Interviewer: The binder covers a surface of strands, with adjoining loops and a helical edge, on a DUF3168 domain-containing protein.

The target sequence is: MTDLIKYVDKFLKDIFEPYEADVYYQEADKEVIKLPYVVYDSQSDAISRVREDFVFTVHIWGHEADILIRDEASQKIKDYIKDGTLKTQCVPMTIAVDFIGRSDVPVEDQQIRVKEVRFRVRYYDM

The starting minibinder, 84 residues long, is: SKEKVKELIKELLKQLQVLHDNYIRELDRAIAREAERKRRSGGDDREAYRIQRREVKEIVEEQRRRLERFLERALRELRRAINS

The predicted pose of the binder on its target:
């Protein structure tokens, strides 16, 4: 759903704005971007004709020295999902949001850290 | 009192969240009933889908009425808190 992506894009950009981290959908241009930055994507499954589930995967890229930013931002995503902030921002869409989890993603460059955050948006098309 | 109004708004938002969660649960129950009806009919989903559409319409209309009643009550409570 195009409208859902717009809402999630704004949600992530608002969270990452204080860290001066650019937020990209699907891919970023590595040659012109600075750390930290965020890349996210989604995959969906039609559960029924009325419900579609979107799983969002967010990758927070940063220098190893910026670990506090990745930890704080990932916690903000979880907290705002838990307290209903994302759902409220998506009105009038009928959604429910579930936090799935977070993890560190191994990368070859020892000075680079990637944190993955995943959450599900259950969208009810009515 | 300012503090009483703040606490009332906090409680009203909590109640709104519960109302929404119950609505989502009702939608998921209708979806589950459709899946069971399809299974029992050997995979033919036409009748199961028609019933589910009716159930979803009813769930949406009931939620609209619940939200209207909630809003009316919330406004009365807020007026009392502001005037106290």
């Amino acid at each position: 759903m195009t409208d859902l992506i717009k809402y999630v894009d704004k949600f992530l950009k608002d969270i990452f704005e204080p860290y001066e981290a650019d937020v990209y959908y699907q891919e970023a241009d590595k040659e012109v971007i600075k750390l930290p930055y965020v890349v996210y994507d989604s995959q969906s499954d039609a559960i029924s004709r009325v419900r579609e589930d979107f799983v969002f995967t967010v990758h927070i890229w940063g220098h190893e020295a910026d670990i506090l930013i990745r930890d704080e931002a990932s916690q903000k995503i979880k907290d705002y999902i838990k307290d209903g902030t994302l759902k409220t921002q998506c009105v009038p869409m009928t959604i429910a949001v579930d936090f799935i989890g977070r993890s560190d993603v191994p990368v070859e460059d020892q000075q680079i850290r990637v944190k993955e955050v995943r959450f599900r948006v259950r969208y009810y098309d009515m | 009192s300012k503090e009483k109004v703040k606490e009332l708004i906090k409680e009203l938002l909590k109640q709104l969240q519960v109302l929404h969660d119950n609505y989502i649960r009702e939608l998921d129950r209708a979806i589950a009933r459709e899946a069971e009806r399809k299974r029992r009919s050997g995979g033919d989903d036409r009748e199961a889908y028609r019933i589910q559409r009716r159930e979803v319409k009813e769930i949406v209309e009931e939620q609209r009425r619940r939200l209207e009643r909630f809003l009316e009550r919330a406004l009365r409570e807020l007026r009392r808190a502001i005037n106290s």

How do they meet?

Designer: Every structure and binding outcome here is a computed prediction, not an assay measurement. The binder's first helix runs from target Lys87 across Thr94, Ala96 and Tyr124 to the basic pair Arg51 and Arg122. Its second helix meets target Arg49 and Met126. Each design alters the parent sequence, meaning the best binder sequence so far.

Interviewer: What does p.Tyr23Asn + p.Asp28Glu + p.Asp45Phe do?

Designer: It is predicted to bind far worse. In the parent, Tyr23 rests on target Thr94, Asp28 forms salt bridges with target Arg51 and Arg122, and Asp45 pairs with target Arg49. Glutamate keeps the charge but reaches farther, while phenylalanine removes it. No reliable complex emerges to show which matters.

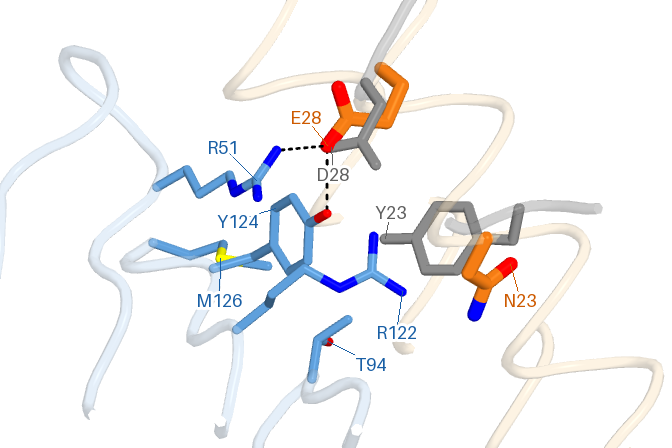
Changes p.Asp28Glu + p.Tyr23Asn, with old side chains gray, new ones orange, and target residues including Arg51, Thr94 and Arg122 blue. Here and below, any dashes link polar atoms that lie close in one sampled model; the text counts only contacts that most of the models share.

Interviewer: And p.Tyr23Ala + p.Glu34Ala + p.Tyr49Trp?

Designer: The predicted effect is strongly negative. Alanine removes the ring lying against target Thr94, and tryptophan enlarges the one against target Arg49, while Glu34 has no steady partner to lose. The binder's new placement is uncertain.

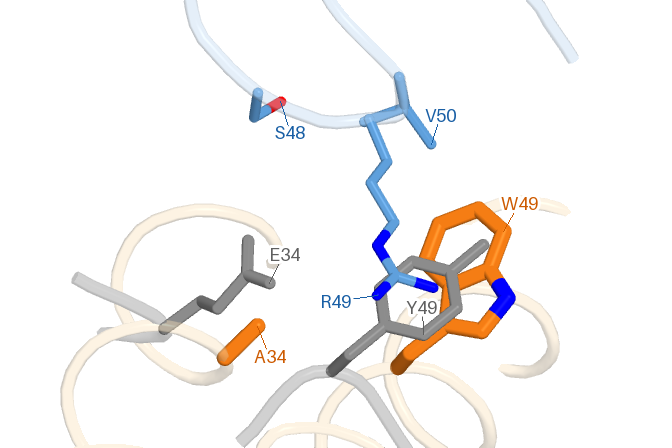
Changes p.Tyr49Trp + p.Glu34Ala with target Ser48, Arg49 and Val50.

Interviewer: What about p.Tyr23Ala + p.Asp28Pro?

Designer: This is a much poorer predicted binder, with no dependable docking. Besides losing Tyr23's ring, it gives up Asp28's salt bridges and hydrogen bond to target Tyr124. Proline may also distort the first helix.

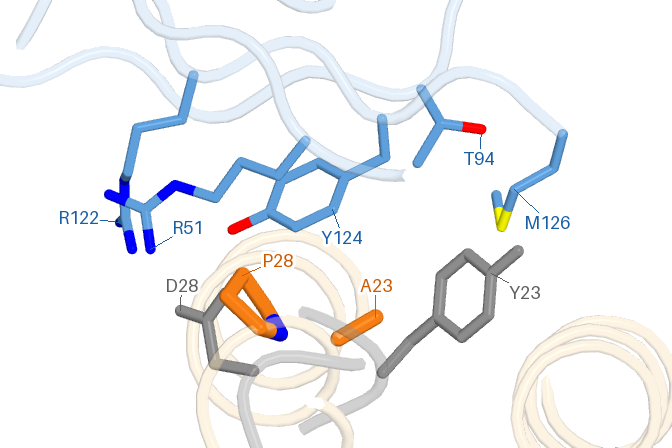
Changes p.Asp28Pro + p.Tyr23Ala, overlaid on the parent's pose, with target Arg51, Thr94 and Arg122.

Interviewer: How does p.Leu27Arg + p.Glu34Leu + p.Tyr49Asn fare?

Designer: Predicted binding is far worse. Leu27 normally nestles against target Tyr124 and Met126, where a charge plausibly fits badly. But Tyr49 loses its ring too, and without a trustworthy structure the cause stays open.

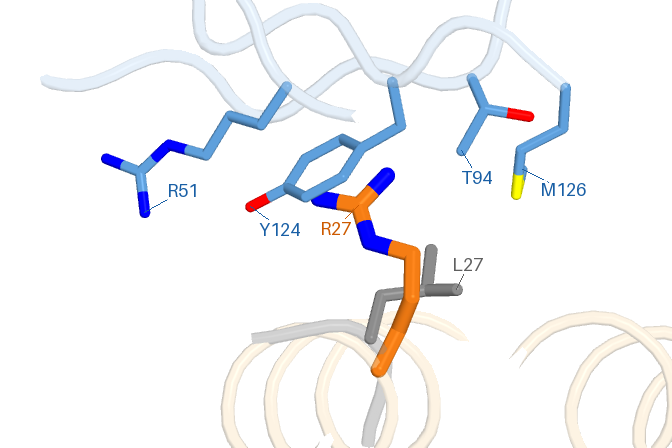
Change p.Leu27Arg, overlaid on the parent's pose, with target Tyr124 and Met126.

Interviewer: What comes of p.Tyr49Val + p.Val56Pro?

Designer: It is predicted to bind much worse and finds no clear position. Both sites are on the second helix, where Tyr49 meets target Arg49 and Val56 meets target Met126. Proline, lacking a backbone amide hydrogen, could disrupt that helix.

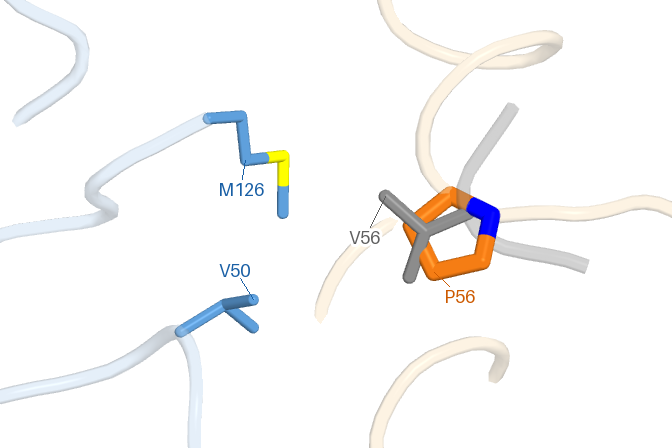
Change p.Val56Pro with target Val50 and Met126.

Interviewer: And p.Leu27Met + p.Ile31Phe + p.Tyr49Ile?

Designer: The predicted effect is large and negative. Parent Ile31 fits against target Ser48, Arg51 and Tyr124, with Leu27 also touching that tyrosine. The replacements are hydrophobic, so shape may be the issue, though their contacts cannot be established.

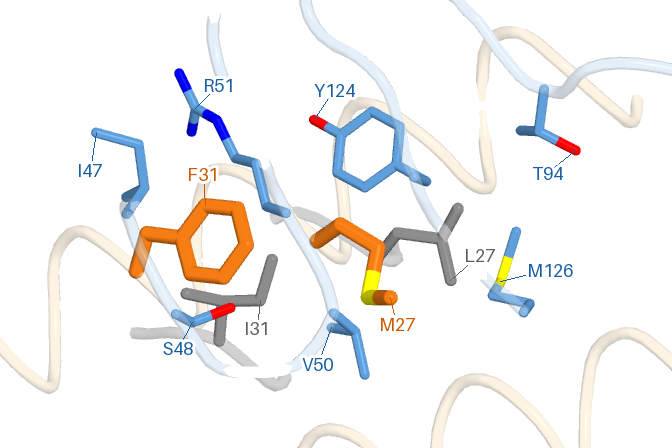
Changes p.Ile31Phe + p.Leu27Met with target Ser48, Arg51, Tyr124 and Met126.

Interviewer: What happens with p.Asp21Phe + p.Ile31Met?

Designer: It is a far poorer predicted binder, so the starting sequence remains the parent. Asp21 only grazes target Lys87, but phenylalanine removes a complementary charge there, while methionine trades Ile31's branched shape for flexibility. Either could matter; the arrangement is unresolved.

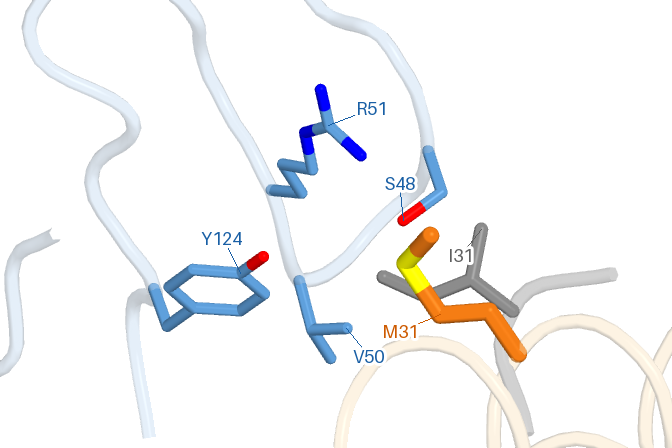
Change p.Ile31Met with target Ser48, Val50, Arg51 and Tyr124.

Interviewer: How about p.Leu13Lys + p.Tyr49Arg + p.Val56Leu?

Designer: This design is predicted to bind far better and becomes the parent sequence. Leu56 lies against target Val50, whereas valine touches target Met126. Binder Arg49 leans on target Arg49 despite their like charges, and that target residue gains a hydrogen bond from Gln52 while losing its salt bridge to Asp45. Position 13 has no steady contact either way. The longer leucine may fit the loop better, but no change is isolated.

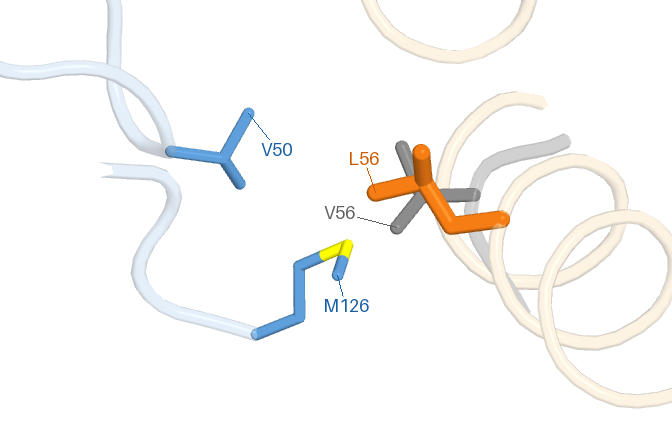
Change p.Val56Leu with target Val50 and Met126.

Interviewer: What does p.Leu8Ala + p.Leu71Glu do?

Designer: Predicted binding is about the same, and the parent stays. These positions, one on each helix, make no lasting contact with the target before or after.

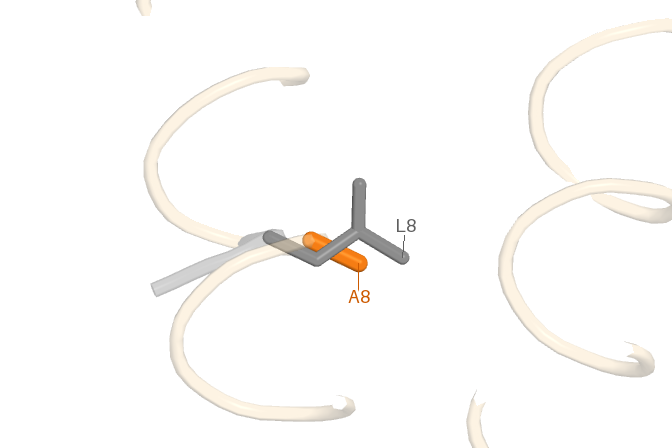
Change p.Leu8Ala, with no target residue close enough to draw.

Interviewer: And p.His20Arg + p.Ile24Tyr?

Designer: That pair is predicted to bind far worse. On the first helix, His20 touches target Lys87 and hydrogen-bonds to the backbone of target Ile95, while Ile24 sits against target Ala96 and Tyr124. Larger side chains might crowd this stretch, but no reliable structure confirms it.

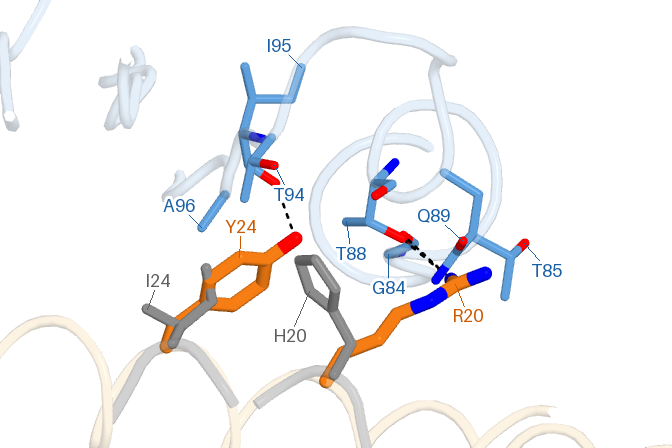
Changes p.Ile24Tyr + p.His20Arg with target Thr88, Ile95 and Ala96.

Interviewer: What about p.Leu27Phe + p.Glu34Asn?

Designer: The predicted effect is strongly negative. Phe27 keeps leucine's contacts with target Tyr124 and Met126 and adds target Thr94. In this parent Glu34 forms a salt bridge with target Arg49, which asparagine loses. That loss or an awkward fit of the ring could outweigh the added contact.

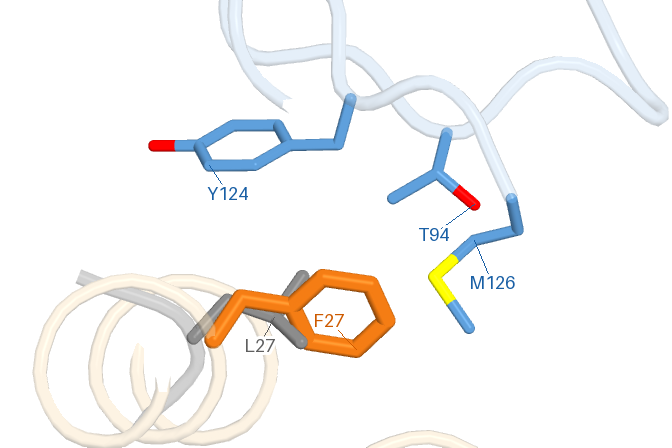
Change p.Leu27Phe with target Thr94, Tyr124 and Met126.

Interviewer: How does p.His20Gln + p.Leu56Ile compare?

Designer: It is a much poorer predicted binder. Gln20 only brushes target Lys87 and loses the backbone hydrogen bond to target Ile95. Ile56 still meets target Val50 and also reaches target Met126, so position 20 seems the likelier cause.

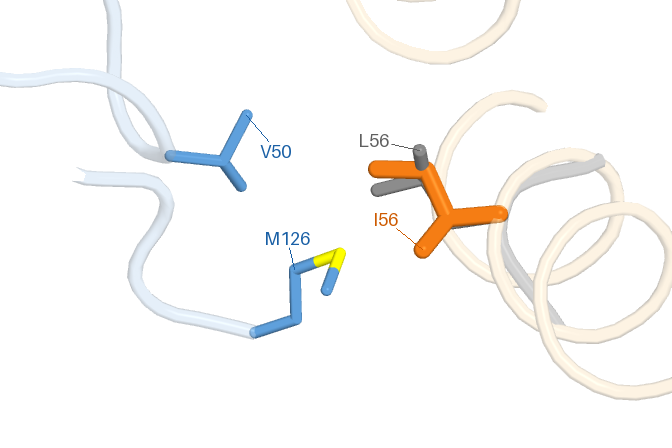
Change p.Leu56Ile with target Val50 and Met126.

Interviewer: And p.His20Tyr + p.Tyr23Met + p.Leu27Ile?

Designer: It is predicted to bind worse. Tyr20 and Ile27 preserve their predecessors' contacts, and Met23 skims target Thr94 much as tyrosine does in this parent. Elsewhere, Asp21 gains a salt bridge with target Lys87, Leu56 replaces Val60 against target Met126, and Gln17 loses its hydrogen bond to the backbone of target Lys82. These exchanges do not clearly explain the decline.

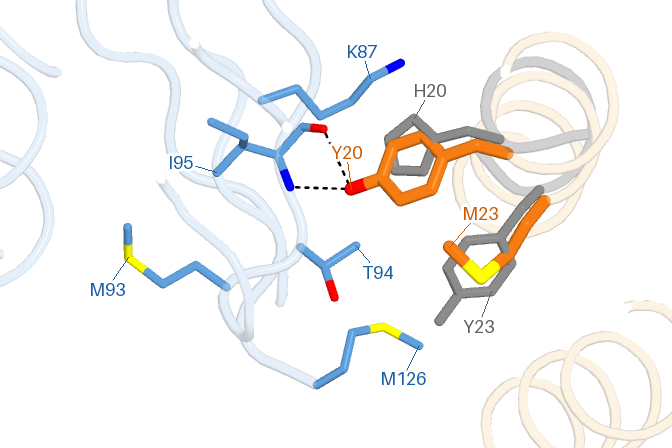
Changes p.His20Tyr + p.Tyr23Met with target Lys87, Thr94 and Ile95.

Interviewer: What comes of p.Gln17Lys + p.Asp28Trp?

Designer: Predicted binding is far worse, with no settled placement. Tryptophan puts a bulky, neutral ring where aspartate pairs with target Arg51 and Arg122, probably a poor match. Replacing Gln17 may also cost its bond to the target backbone.

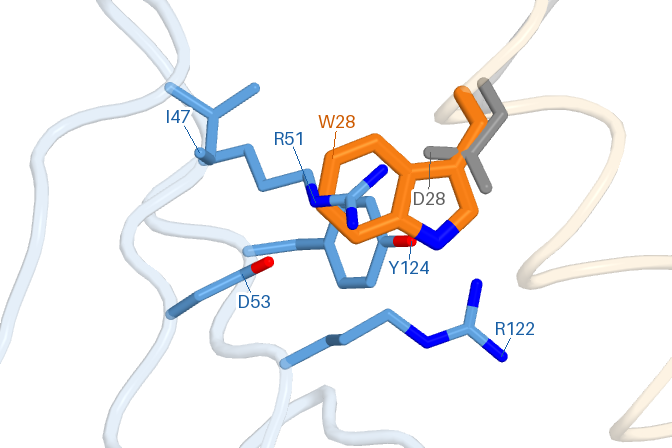
Change p.Asp28Trp, overlaid on the parent's pose, with target Arg51, Arg122 and Tyr124.

Interviewer: How about p.Leu27Arg + p.Asp28Ala + p.Arg49Lys?

Designer: This is a far poorer predicted binder, and its geometry is uncertain. Removing Asp28's acid and adding a positive charge beside it plausibly disfavors approach to the target's arginines. Lys49 retains the positive charge that the parent holds near target Arg49.

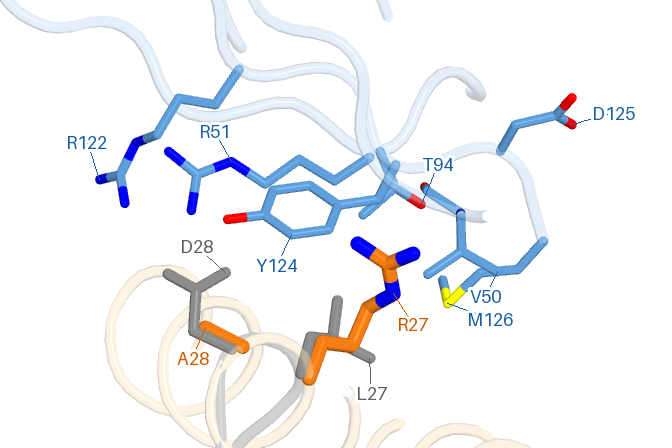
Changes p.Asp28Ala + p.Leu27Arg, overlaid on the parent's pose, with target Arg51, Arg122, Tyr124 and Met126.

Interviewer: What does p.His20Trp + p.Gln52Lys do?

Designer: The predicted effect is negative. Trp20 keeps histidine's contacts and adds target Thr94. Lys52, however, loses glutamine's hydrogen bond to target Arg49 and only grazes that loop, perhaps through charge repulsion. Ile31 also slips off target Arg51, while Leu56 gains target Met126.

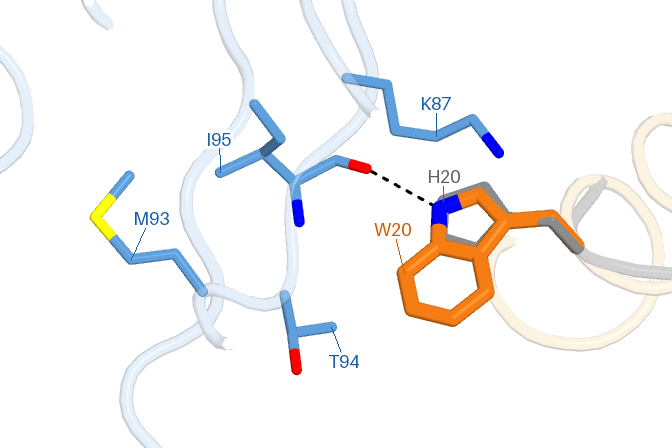
Change p.His20Trp with target Lys87, Thr94 and Ile95.

Interviewer: And p.Leu16Arg + p.Gln17Asn?

Designer: It is predicted to bind better and becomes the parent sequence. Leu16 has no steady partner, whereas Arg16 reaches target Thr88. The shorter Asn17 hydrogen-bonds to the target backbone at Asp83 instead of Lys82 and rests on target Lys87. His20 also gains target Thr88, and Asp21 forms a salt bridge with target Lys87. Together, the changes seem to extend the first helix's hold on the target's helical edge.

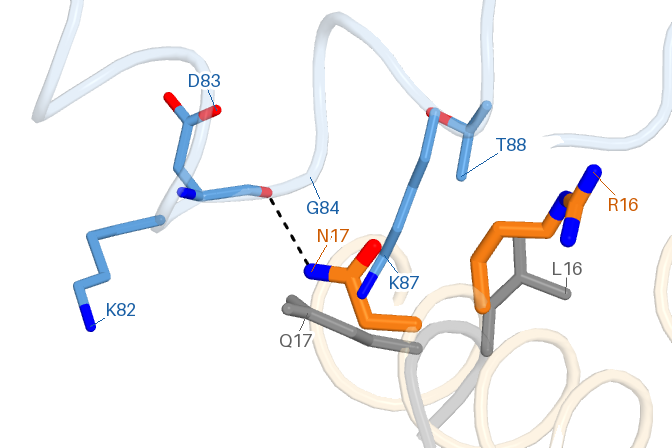
Changes p.Gln17Asn + p.Leu16Arg with target Lys82, Asp83, Lys87 and Thr88.

Interviewer: What about p.Leu8Ala + p.Ile9Ala + p.Gln15Glu?

Designer: The predicted effect is roughly neutral, so the changes are not kept. None of these first-helix positions steadily engages the target with either side chain.

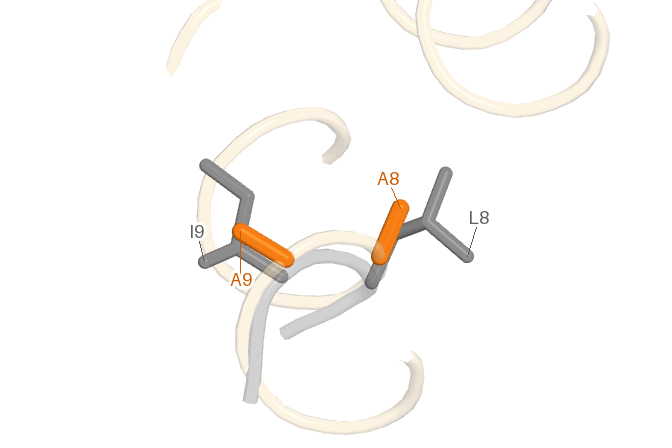
Changes p.Leu8Ala + p.Ile9Ala, with no target residue near enough to draw.

Interviewer: How does p.Ile24Tyr + p.Asp28Ile + p.Ile31Tyr fare?

Designer: It is predicted to bind far worse, without a credible complex. All the replaced residues touch target Tyr124. Tyrosines may be too large for the isoleucines' places, and Ile28 cannot reproduce aspartate's salt bridges.

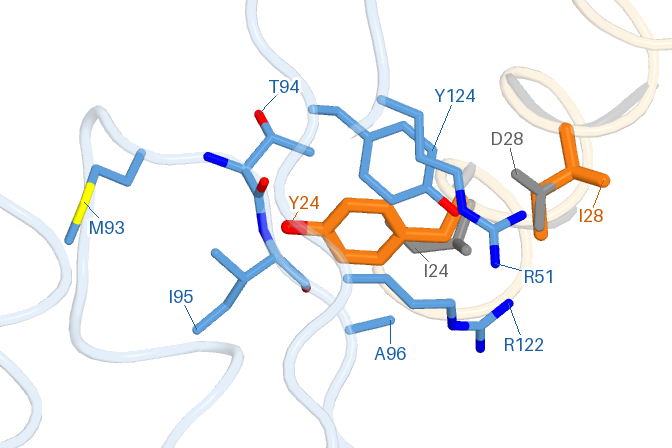
Changes p.Ile24Tyr + p.Asp28Ile, overlaid on the parent's pose, with target Arg51, Ala96, Arg122 and Tyr124.

Interviewer: Which design is best overall?

Designer: The one carrying p.Leu13Lys + p.Leu16Arg + p.Gln17Asn + p.Tyr49Arg + p.Val56Leu. It is predicted to bind far better than the start, with a confidently modelled interface.

Its sequence is: SKEKVKELIKELKKQRNVLHDNYIRELDRAIAREAERKRRSGGDDREARRIQRRELKEIVEEQRRRLERFLERALRELRRAINS

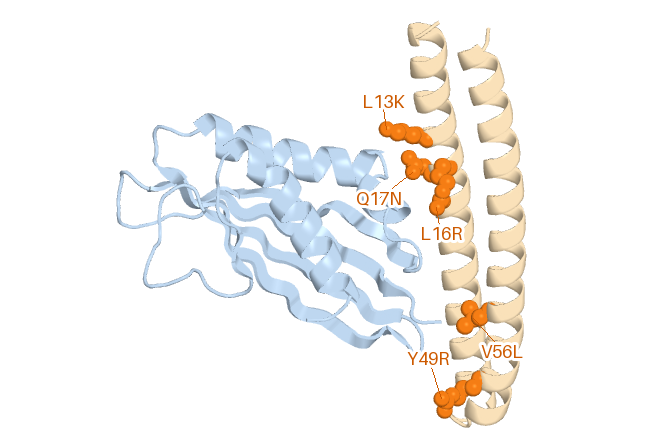
The whole final complex, with the target pale blue, the binder pale orange, and side chains that differ from the start as orange spheres.

Interviewer: What does this target want from a binder?

Designer: The predictions favor a short acid at binder position 28, facing target Arg51, Arg122 and Tyr124, surrounded by the branched hydrophobic residues Ile24, Leu27 and Ile31, with Tyr23 against target Thr94. At position 20 they favor histidine, whose ring touches target Lys87 and bonds to the backbone of target Ile95. Arg16, Asn17 and Asp21 provide polar side chains for the helical edge. On the second helix, aliphatic Leu56 and Val60 cover target Val50 and Met126, while neutral Gln52 bonds to target Arg49.

Because the changes come in groups, these individual preferences are inferences. Still, the predictions argue against helix prolines, losing the acid at 28, a positive charge at 27, and aromatic bulk at 24, 27 or 31.